Editing a minibinder against 7,8-dihydroneopterin aldolase

The target is 7,8-dihydroneopterin aldolase from Pseudomonadota, an enzyme of folate biosynthesis.

Target sequence: MRLSPDRPRLPSSDDEGLDRMFLHGIEVHGRHGVFDFERRAGQRFVVDVDWWLATGAAVASDRLDATLCYKRLHDRVVAIIAGEPWSLIETLADALVRTLLAEFAAIEIVRVTVHKPDAPIGGTFADVGITMTRRRPIDRDGAG

Starting binder, 63 residues: MSWEELRRELERLYRRQMRRLRRELIADGRTSDAEIRQILRERRRSFERFLANAQRPVEAQQQ

Co-folded model of the target and the binder:
């Protein structure tokens, strides 16, 4: 197949060279919602996070400080869900993705799923939620 | 706080918000009386479900 051993797999904007990591099932009590009773009592939220990053440095060194700290990511998600209430889960998901991209520089793509299984909406269902995926913006001023 | 105390507070908050919603729907003039009653019935059902879900954790902590 390959005729040259000098064509290794390298990270690039076209290839990405990214691996997916994840932390699913983060359960947090939060007060997000449009109703005053939601904001007073709160309810259970479950958050799944997937993130894409290059793992080359961590693989080469096998050092903890060469990779993203998923405990820190977990704690940040908990703090946001347990903190300032948003009216819509879309807005909450947006706050999560923006914060994770801003605070974890290694993340190139982040996906959050916010589950609100006890949402006070009509009908019978097991769950309701949003999945939001965002990529790190390209720096227009730093084109080089 | 006991579940009964919390439930009373949640009921008060719910009723206040529903009175506001009703006034807004009437003032808007685009929603018939029958439609308003249906909206309020649906809101009541969702509130009762929310109360049931909120009660289970409180009762478990009292065990």
């Amino acid at each position: 197949m390959r005729l040259s051993p000098d064509r290794p797999r390298l990270p690039s904007s076209d290839d990405e060279g990214l691996d997916r990591m994840f932390l699913h099932g983060i359960e947090v009590h939060g007060r997000h919602g449009v109703f005053d009773f939601e904001r007073r009592a709160g309810q259970r939220f479950v958050v799944d996070v997937d993130w894409w990053l290059a793992t080359g440095a961590a693989v080469a060194s096998d050092r903890l400080d060469a990779t993203l700290c998923y405990k820190r990511l977990h704690d940040r998600v908990v703090a946001i869900i347990a903190g300032e209430p948003w009216s819509l889960i879309e807005t909450l998901a947006d706050a999560l993705v923006r914060t994770l991209l801003a605070e974890f520089a290694a993340i190139e793509i982040v996906r959050v799923t916010v589950h609100k299984p006890d949402a006070p909406i009509g009908g019978t269902f097991a769950d309701v939620g949003i999945t939001m995926t965002r990529r790190r913006p390209i720096d227009r001023d730093g084109a080089g | 706080m006991s579940w009964e105390e919390l439930r009373r507070e949640l009921e008060r908050l719910y009723r206040r918000q529903m009175r506001r919603l009703r006034r807004e729907l009437i003032a808007d003039g685009r929603t018939s009386d029958a439609e308003i009653r249906q909206i309020l019935r649906e809101r009541r059902r969702s509130f009762e479900r929310f109360l049931a879900n909120a009660q289970r954790p409180v009762e478990a902590q009292q065990q």

The site centres on a target helix bearing D36, F37, R40 and A41, with F35 just before it and a loop around P120 nearby. Two binder helices cover this mix of greasy and charged groups. Helix 1 forms salt bridges from E9 to target R40 and from R16 to target D36, while helix 2 reaches the loop. Binder L10, L13, Y14, F47 and F50 gather around target F37.

Every structure and binding outcome here comes from computation rather than experiment. All edits are to the binder, and each mutant is built from and compared with the best design so far.

1. With L to Y at position 6 and Q to N at position 17, the starting design becomes a weaker predicted binder. Binder L6 only grazes target R40, but Q17 lies against target F35 and hydrogen bonds to the backbone of V34 and D36. The shorter asparagine may not reach that backbone, although the mutant has no reliable pose to confirm this. Neither edit is kept.

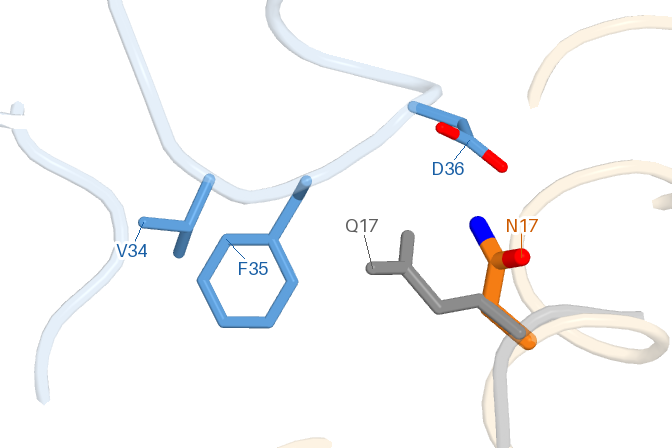
Q to N at position 17, overlaid on the earlier pose, with the old side chain gray, the new one orange and target V34, F35 and D36 blue. Throughout, dashed lines are the polar contacts of just the one model drawn; the description keeps to bonds found in a majority of the models.

2. Per the model, E to Y at position 9 with L to R at position 13 probably lowers affinity, so both are dropped. The mutant's placement is uncertain. Tyrosine cannot replace the salt bridge from binder E9 to target R40, and arginine brings a positive charge to where L13 nestles among target D36, F37 and R40. Either change could be responsible.

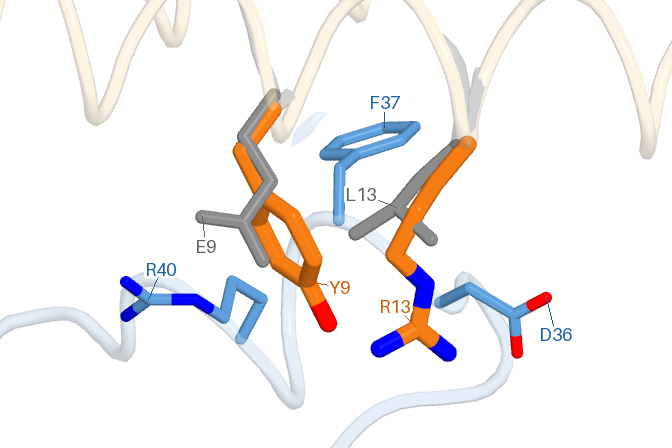
L to R at position 13 and E to Y at position 9, overlaid on the earlier pose beside target D36, F37 and R40.

3. Engineered into the starting design, E to W at position 9 and Y to I at position 14 loosen predicted binding and are discarded. No dependable pose emerges. The pair removes both the acid that meets target R40 and a ring that rests on target F37, and the costs cannot be separated.

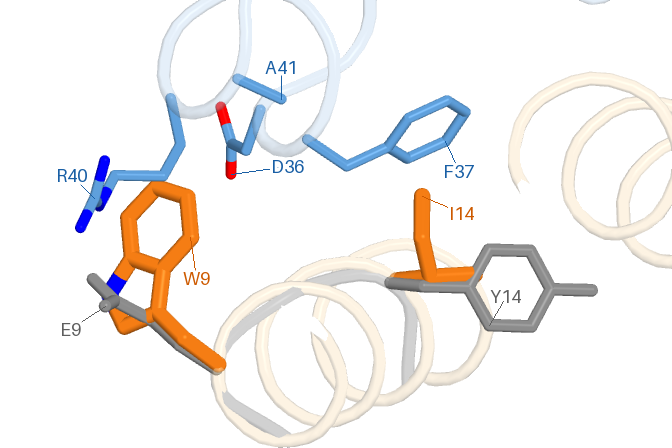
E to W at position 9 and Y to I at position 14, overlaid on the earlier pose near target F37 and R40.

4. As long as L to V at position 13 and Y to N at position 14 are included, the binder is expected to underperform the starting design. Both original residues touch target F37. A shorter valine and a small polar asparagine plausibly leave that ring less covered, though their contacts cannot be assigned. Neither carries forward.

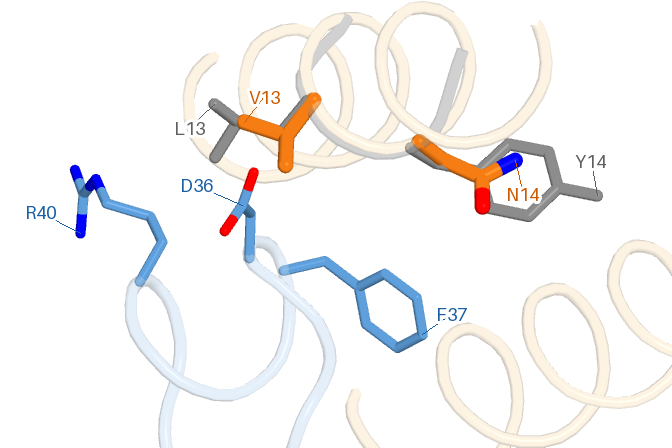
L to V at position 13 and Y to N at position 14, overlaid on the earlier pose with target D36, F37 and R40.

5. The mutant with Y to F at position 14 has an estimated affinity close to that of the starting design. Phenylalanine retains the ring that meets target F37, so the hydroxyl appears dispensable, although the mutant's pose is too uncertain to show the packing. Binder Y14 stays.

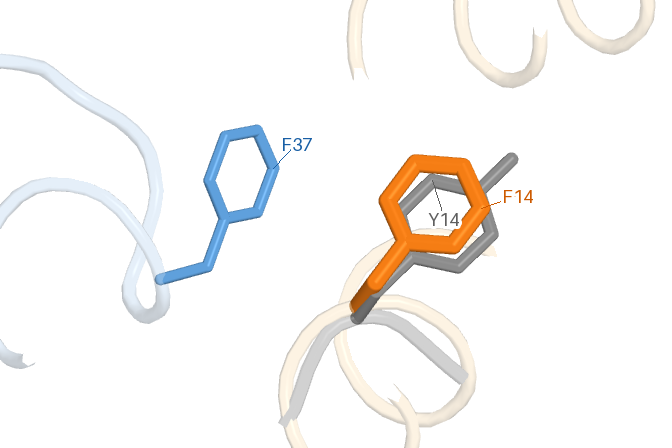
Y to F at position 14 beside target F37.

6. Carrying Q to V at position 17 and F to N at position 50, the mutant is a weaker predicted binder and is set aside. Valine has no side-chain group to hydrogen bond with the target backbone. Asparagine offers little of the surface that binder F50 spreads across target F37, E38, A41, Q43 and P120. Without a trustworthy pose, both explanations remain inferences.

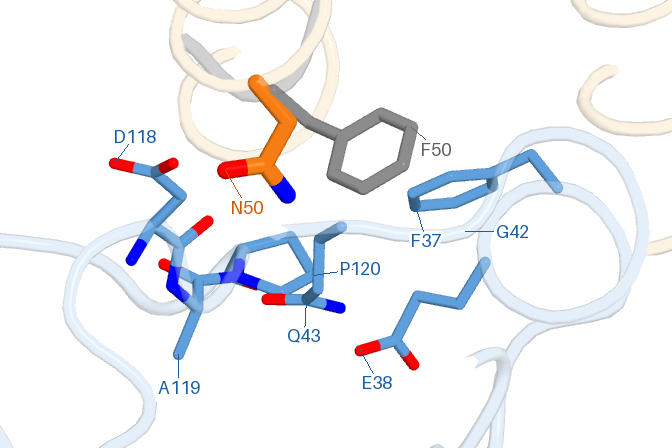
F to N at position 50, overlaid on the earlier pose near target F37, Q43 and P120.

7. According to the model, L to F at position 6 with L to G at position 10 probably reduces affinity, and both leucines stay. Binder L10 sits against target F37, R40 and A41. Glycine removes that side chain and tends to destabilize helices, making it a plausible culprit, but the edit is not isolated and the new arrangement is unresolved.

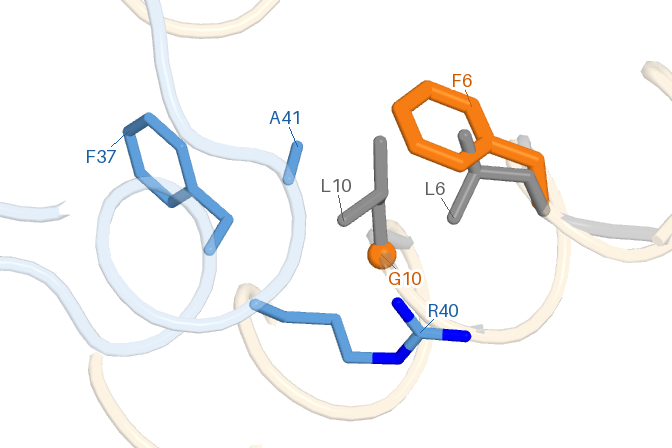
L to G at position 10 and L to F at position 6, overlaid on the earlier pose with target F37, R40 and A41.

8. Introduced together, E to L at position 9 and F to R at position 50 loosen modelled binding and are dropped. The mutant cannot be placed with confidence. Losing the charge partner of target R40 may hurt, as may putting a charged group between the nonpolar rings of target F37 and P120.

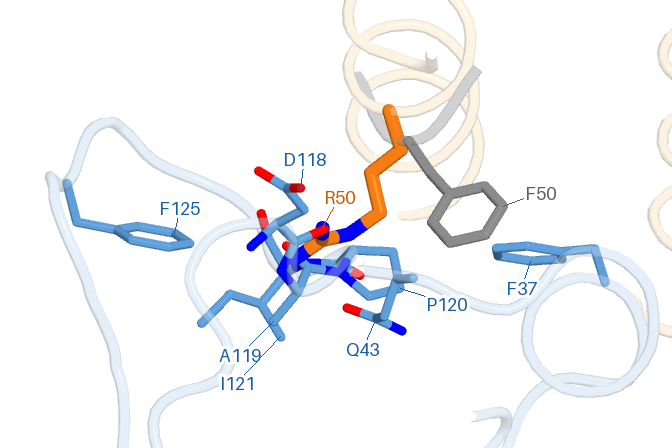
F to R at position 50, overlaid on the earlier pose near target F37, Q43, D118 and P120.

9. With R to M at position 43, the binder is expected to outbind the starting design. The arginine, on helix 2, leans on target F35. Methionine keeps that contact and adds target I121, suggesting that a flexible, uncharged chain better suits this hydrophobic patch. The gain comes despite binder S46 losing its hydrogen bond to the backbone of target P120. This mutant becomes the best design so far.

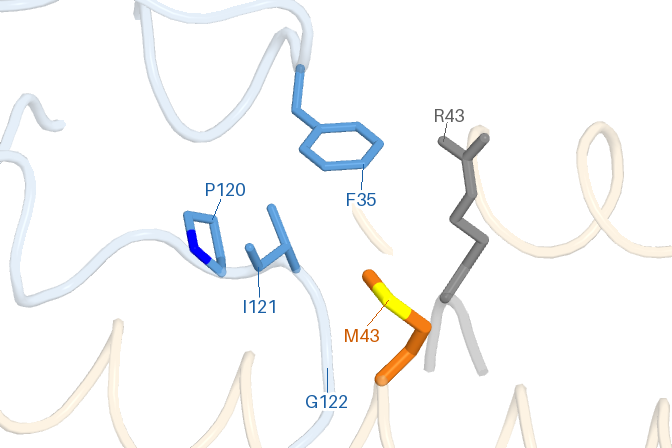
R to M at position 43 with target F35, P120, I121 and G122.

10. For Q to D at position 17 with N to Y at position 53, estimated affinity is higher than that of the best design so far. In the parent, binder Q17 touches target F35 and hydrogen bonds to the D36 backbone. D17 fits against target F35, D36 and F37 and bonds to the backbone of both D36 and F37. Aspartate is well suited to accepting hydrogen bonds at the start of a helix, which may outweigh the like charge of target D36, now also bridged by binder R20. Binder Y53 merely brushes target D118, where N53 makes a hydrogen bond. The contacts point toward position 17, but the edits are not separated. Both carry forward.

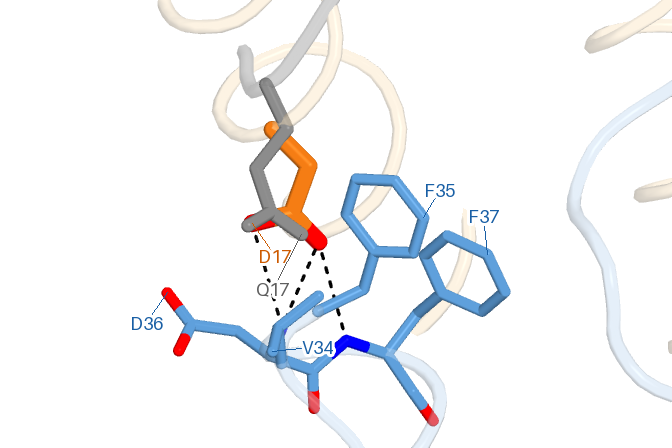
Q to D at position 17 with target V34, F35, D36 and F37.

11. As a variant of the best design so far, L to E at position 10 is predicted to be a far weaker binder. Glutamate keeps the contacts with target F37, R40 and A41 and even forms a salt bridge to R40. However, the bridges from binder E9 to target R40 and from binder R20 to target D36 disappear. The new charge may compete with E9 and be costly to bury beside target F37. L10 stays.

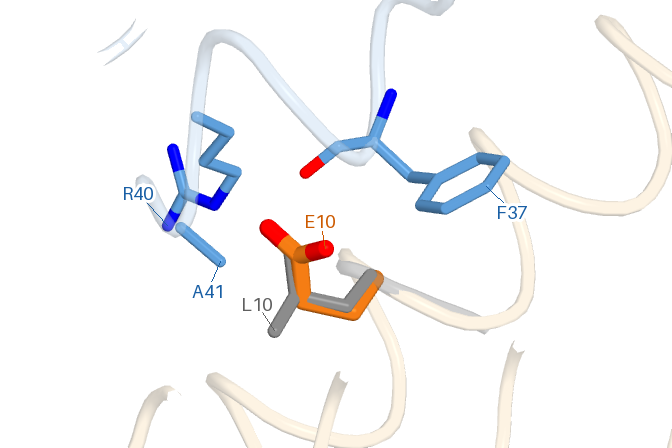
L to E at position 10 with target F37, R40 and A41.

12. Per the model, E to N at position 9 with D to W at position 17 probably lowers affinity sharply. The mutant lacks a reliable pose. Neutral asparagine cannot form a salt bridge with target R40, and bulky tryptophan is unlikely to reproduce aspartate's close fit to the backbone of target D36 and F37. Both acids are retained.

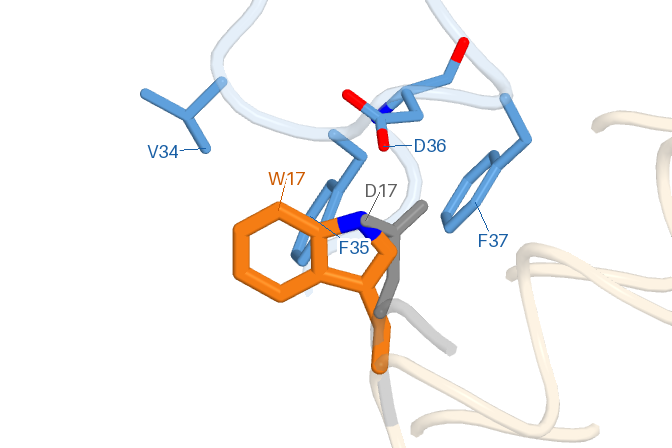
D to W at position 17 with target V34, F35, D36 and F37.

13. Engineered into the best design so far, Y to L at position 14 greatly loosens predicted binding and is rejected. Leucine still touches target F37, but other contacts shift. Binder M18 leaves target F35, binder M43 leaves target I121, and binder R20 trades its salt bridge with target D36 for a hydrogen bond to the V34 backbone. The aromatic ring may help seat the whole binder.

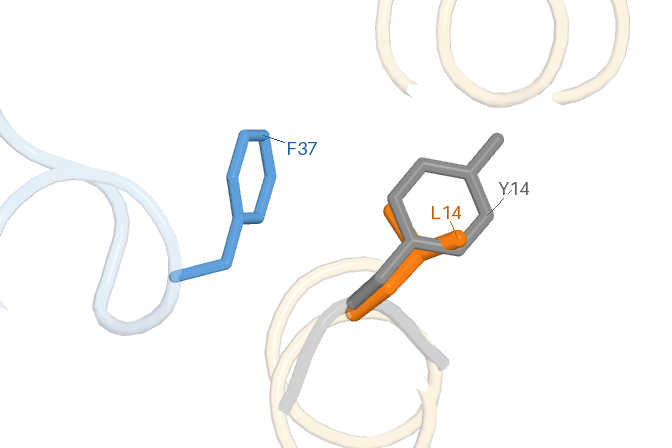
Y to L at position 14 beside target F37.

14. As long as F to I at position 50 and P to Y at position 57 are included, the binder is predicted to outbind the best design so far. Isoleucine keeps target F37 and Q43 but gives up E38, A41, G42 and P120. Binder Y57 reaches target H29, whereas the proline has no lasting contact. Binder Y53 also meets H29, and binder E42 meets target G122. Meanwhile binder L10 loses target F37, and binder R20 loses its bridge to target D36. Helix 2 seems to gain a longer footprint, perhaps helped by removing a proline, though neither edit can take sole credit. Both are kept.

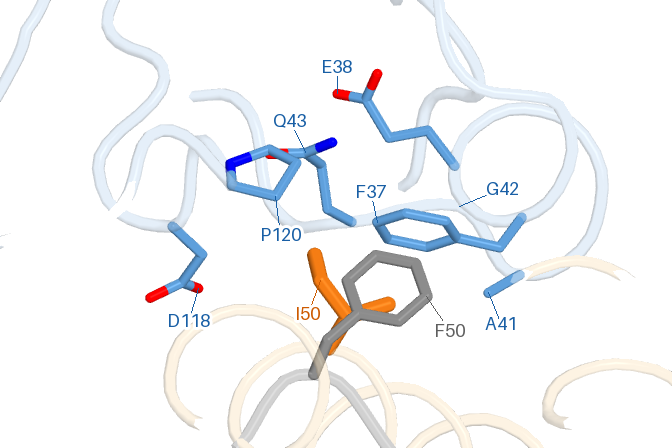
F to I at position 50 with target F37, A41, Q43 and P120.

15. With E to D at position 9 and S to F at position 46, estimated affinity falls below that of the best design so far. Binder D9 keeps the salt bridge to target R40 but no longer lies against it. F46 spreads over target F37, E38, D118, A119 and P120, giving up serine's hydrogen bond to the G122 backbone. Binder E42 and M43 lose target G122 and I121 respectively, so the ring may wedge the helix away from that end of the loop. Neither edit is kept.

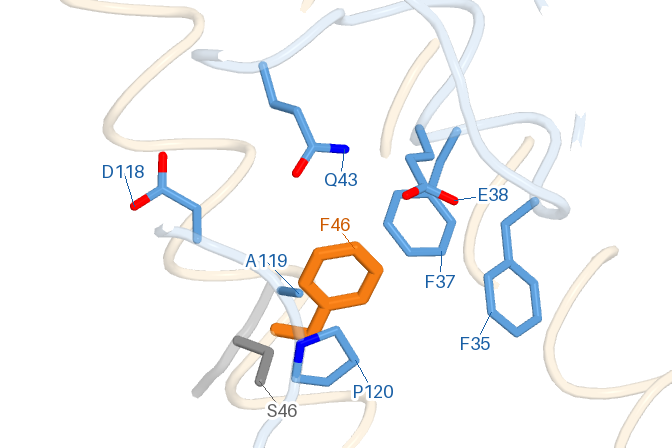
S to F at position 46 with target F37, E38, D118, A119 and P120.

16. The mutant with R to F at position 49 and I to E at position 50 is a weaker predicted binder and is dropped. Binder F49 rests on target D118, which arginine only skims, and binder Y53 gains a hydrogen bond to target H29. E50 keeps target F37 and swaps Q43 for A41. A charge against that ring may cost more than the added contacts return.

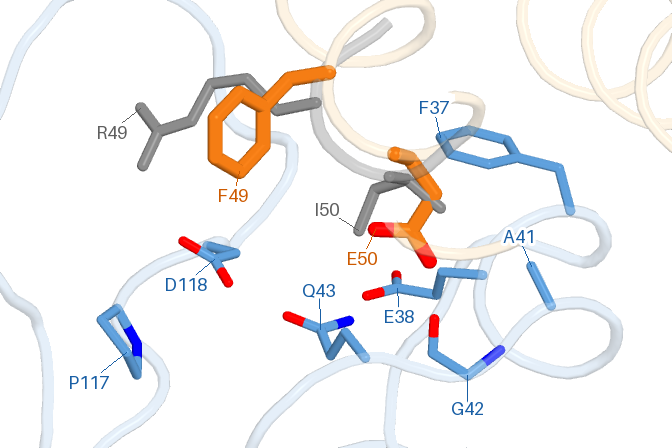
I to E at position 50 and R to F at position 49 with target F37, A41, Q43 and D118.

17. Per the model, Y to F at position 14, now made in the current best design, probably leaves affinity about unchanged. Both rings lie against target F37. Together with mutants 5 and 13, this suggests that the position needs an aromatic ring and can do without the hydroxyl. Y14 stays.

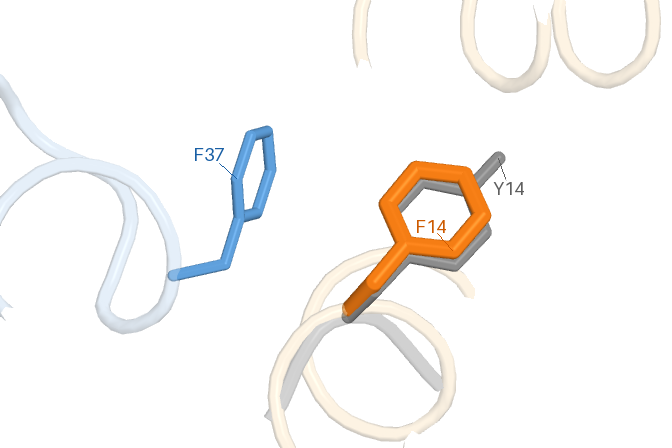
Y to F at position 14 next to target F37.

18. Built into the best design so far, A to N at position 54 roughly preserves predicted binding. Alanine scarcely reaches target A41, while asparagine settles against it and hydrogen bonds to the G42 backbone. Binder Y53 gains a hydrogen bond to target H29, and binder L6 loses target R40. The new bonds may only repay the cost of taking polar groups out of water. The edit is not adopted.

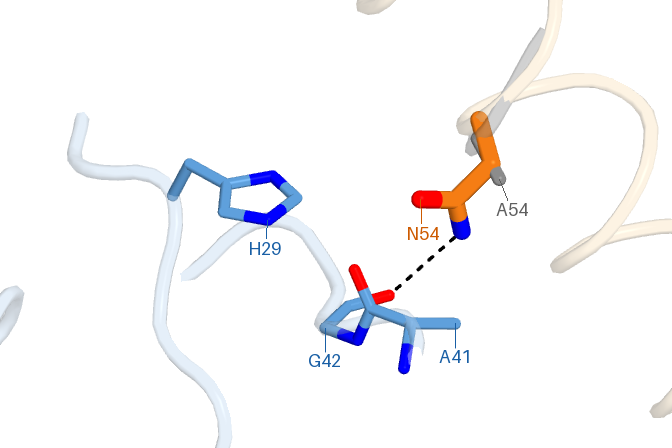
A to N at position 54 with target H29, A41 and G42.

19. With L to D at position 6 and R to N at position 16, the binder is expected to track the best design so far closely. D6 replaces leucine's packing against target R40 with a salt bridge, while binder E9 loses its own packing there. N16 gives up the bridge to target D36, but binder R20 forms one instead. These exchanges appear to balance, and neither edit is adopted.

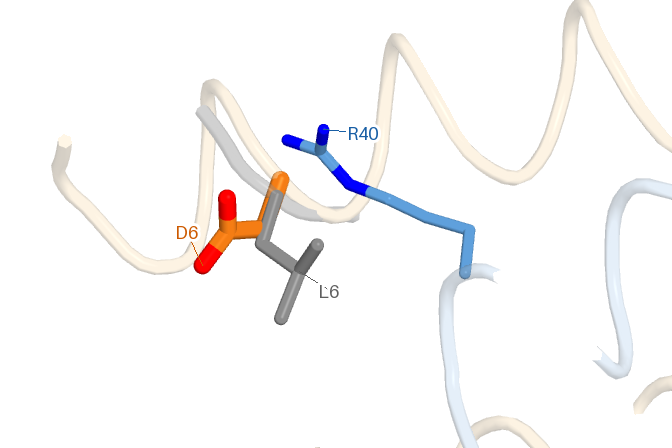
L to D at position 6 beside target R40.

The best design overall is mutant 14, which is predicted to bind far better than the start and has a confidently modelled interface. It carries Q to D at position 17, R to M at position 43, F to I at position 50, N to Y at position 53 and P to Y at position 57.

Final sequence: MSWEELRRELERLYRRDMRRLRRELIADGRTSDAEIRQILREMRRSFERILAYAQRYVEAQQQ

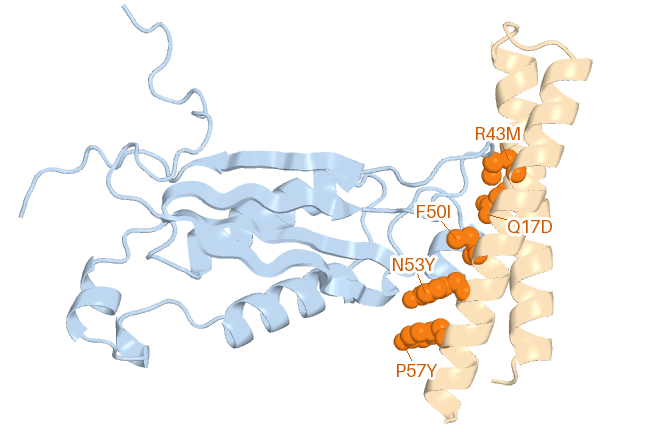
The final complex, with the target pale blue, the binder pale orange and the side chains that differ from the start as orange spheres.

The predictions favor a binder that surrounds target F37 with hydrophobic side chains: L13, F47, I50 and an aromatic ring, Y or F, at position 14. Binder L10 covers neighbouring target R40 and A41, and an uncharged M43 spans target F35, P120 and I121. The favored polar contacts run from binder D17 to the backbone of target D36 and F37, from a small S46 to the backbone of target G122, from E9 to target R40, and from an arginine at position 16 or 20 to target D36. Binder Y53 and Y57 extend the interface to target H29. The evidence is cleanest for positions 10, 14 and 43, which are edited alone, while the other preferences rest on paired edits or modelled contacts.

The predictions disfavor an acid at binder position 10 and leucine at 14. Less certainly, they disfavor charged or polar residues at 50, arginine or valine at 13, bulky rings at 17 or 46, and replacing E9. Extra contacts alone are a poor guide, since a new salt bridge or a broader patch of packing can accompany weaker predicted binding when established contacts are lost.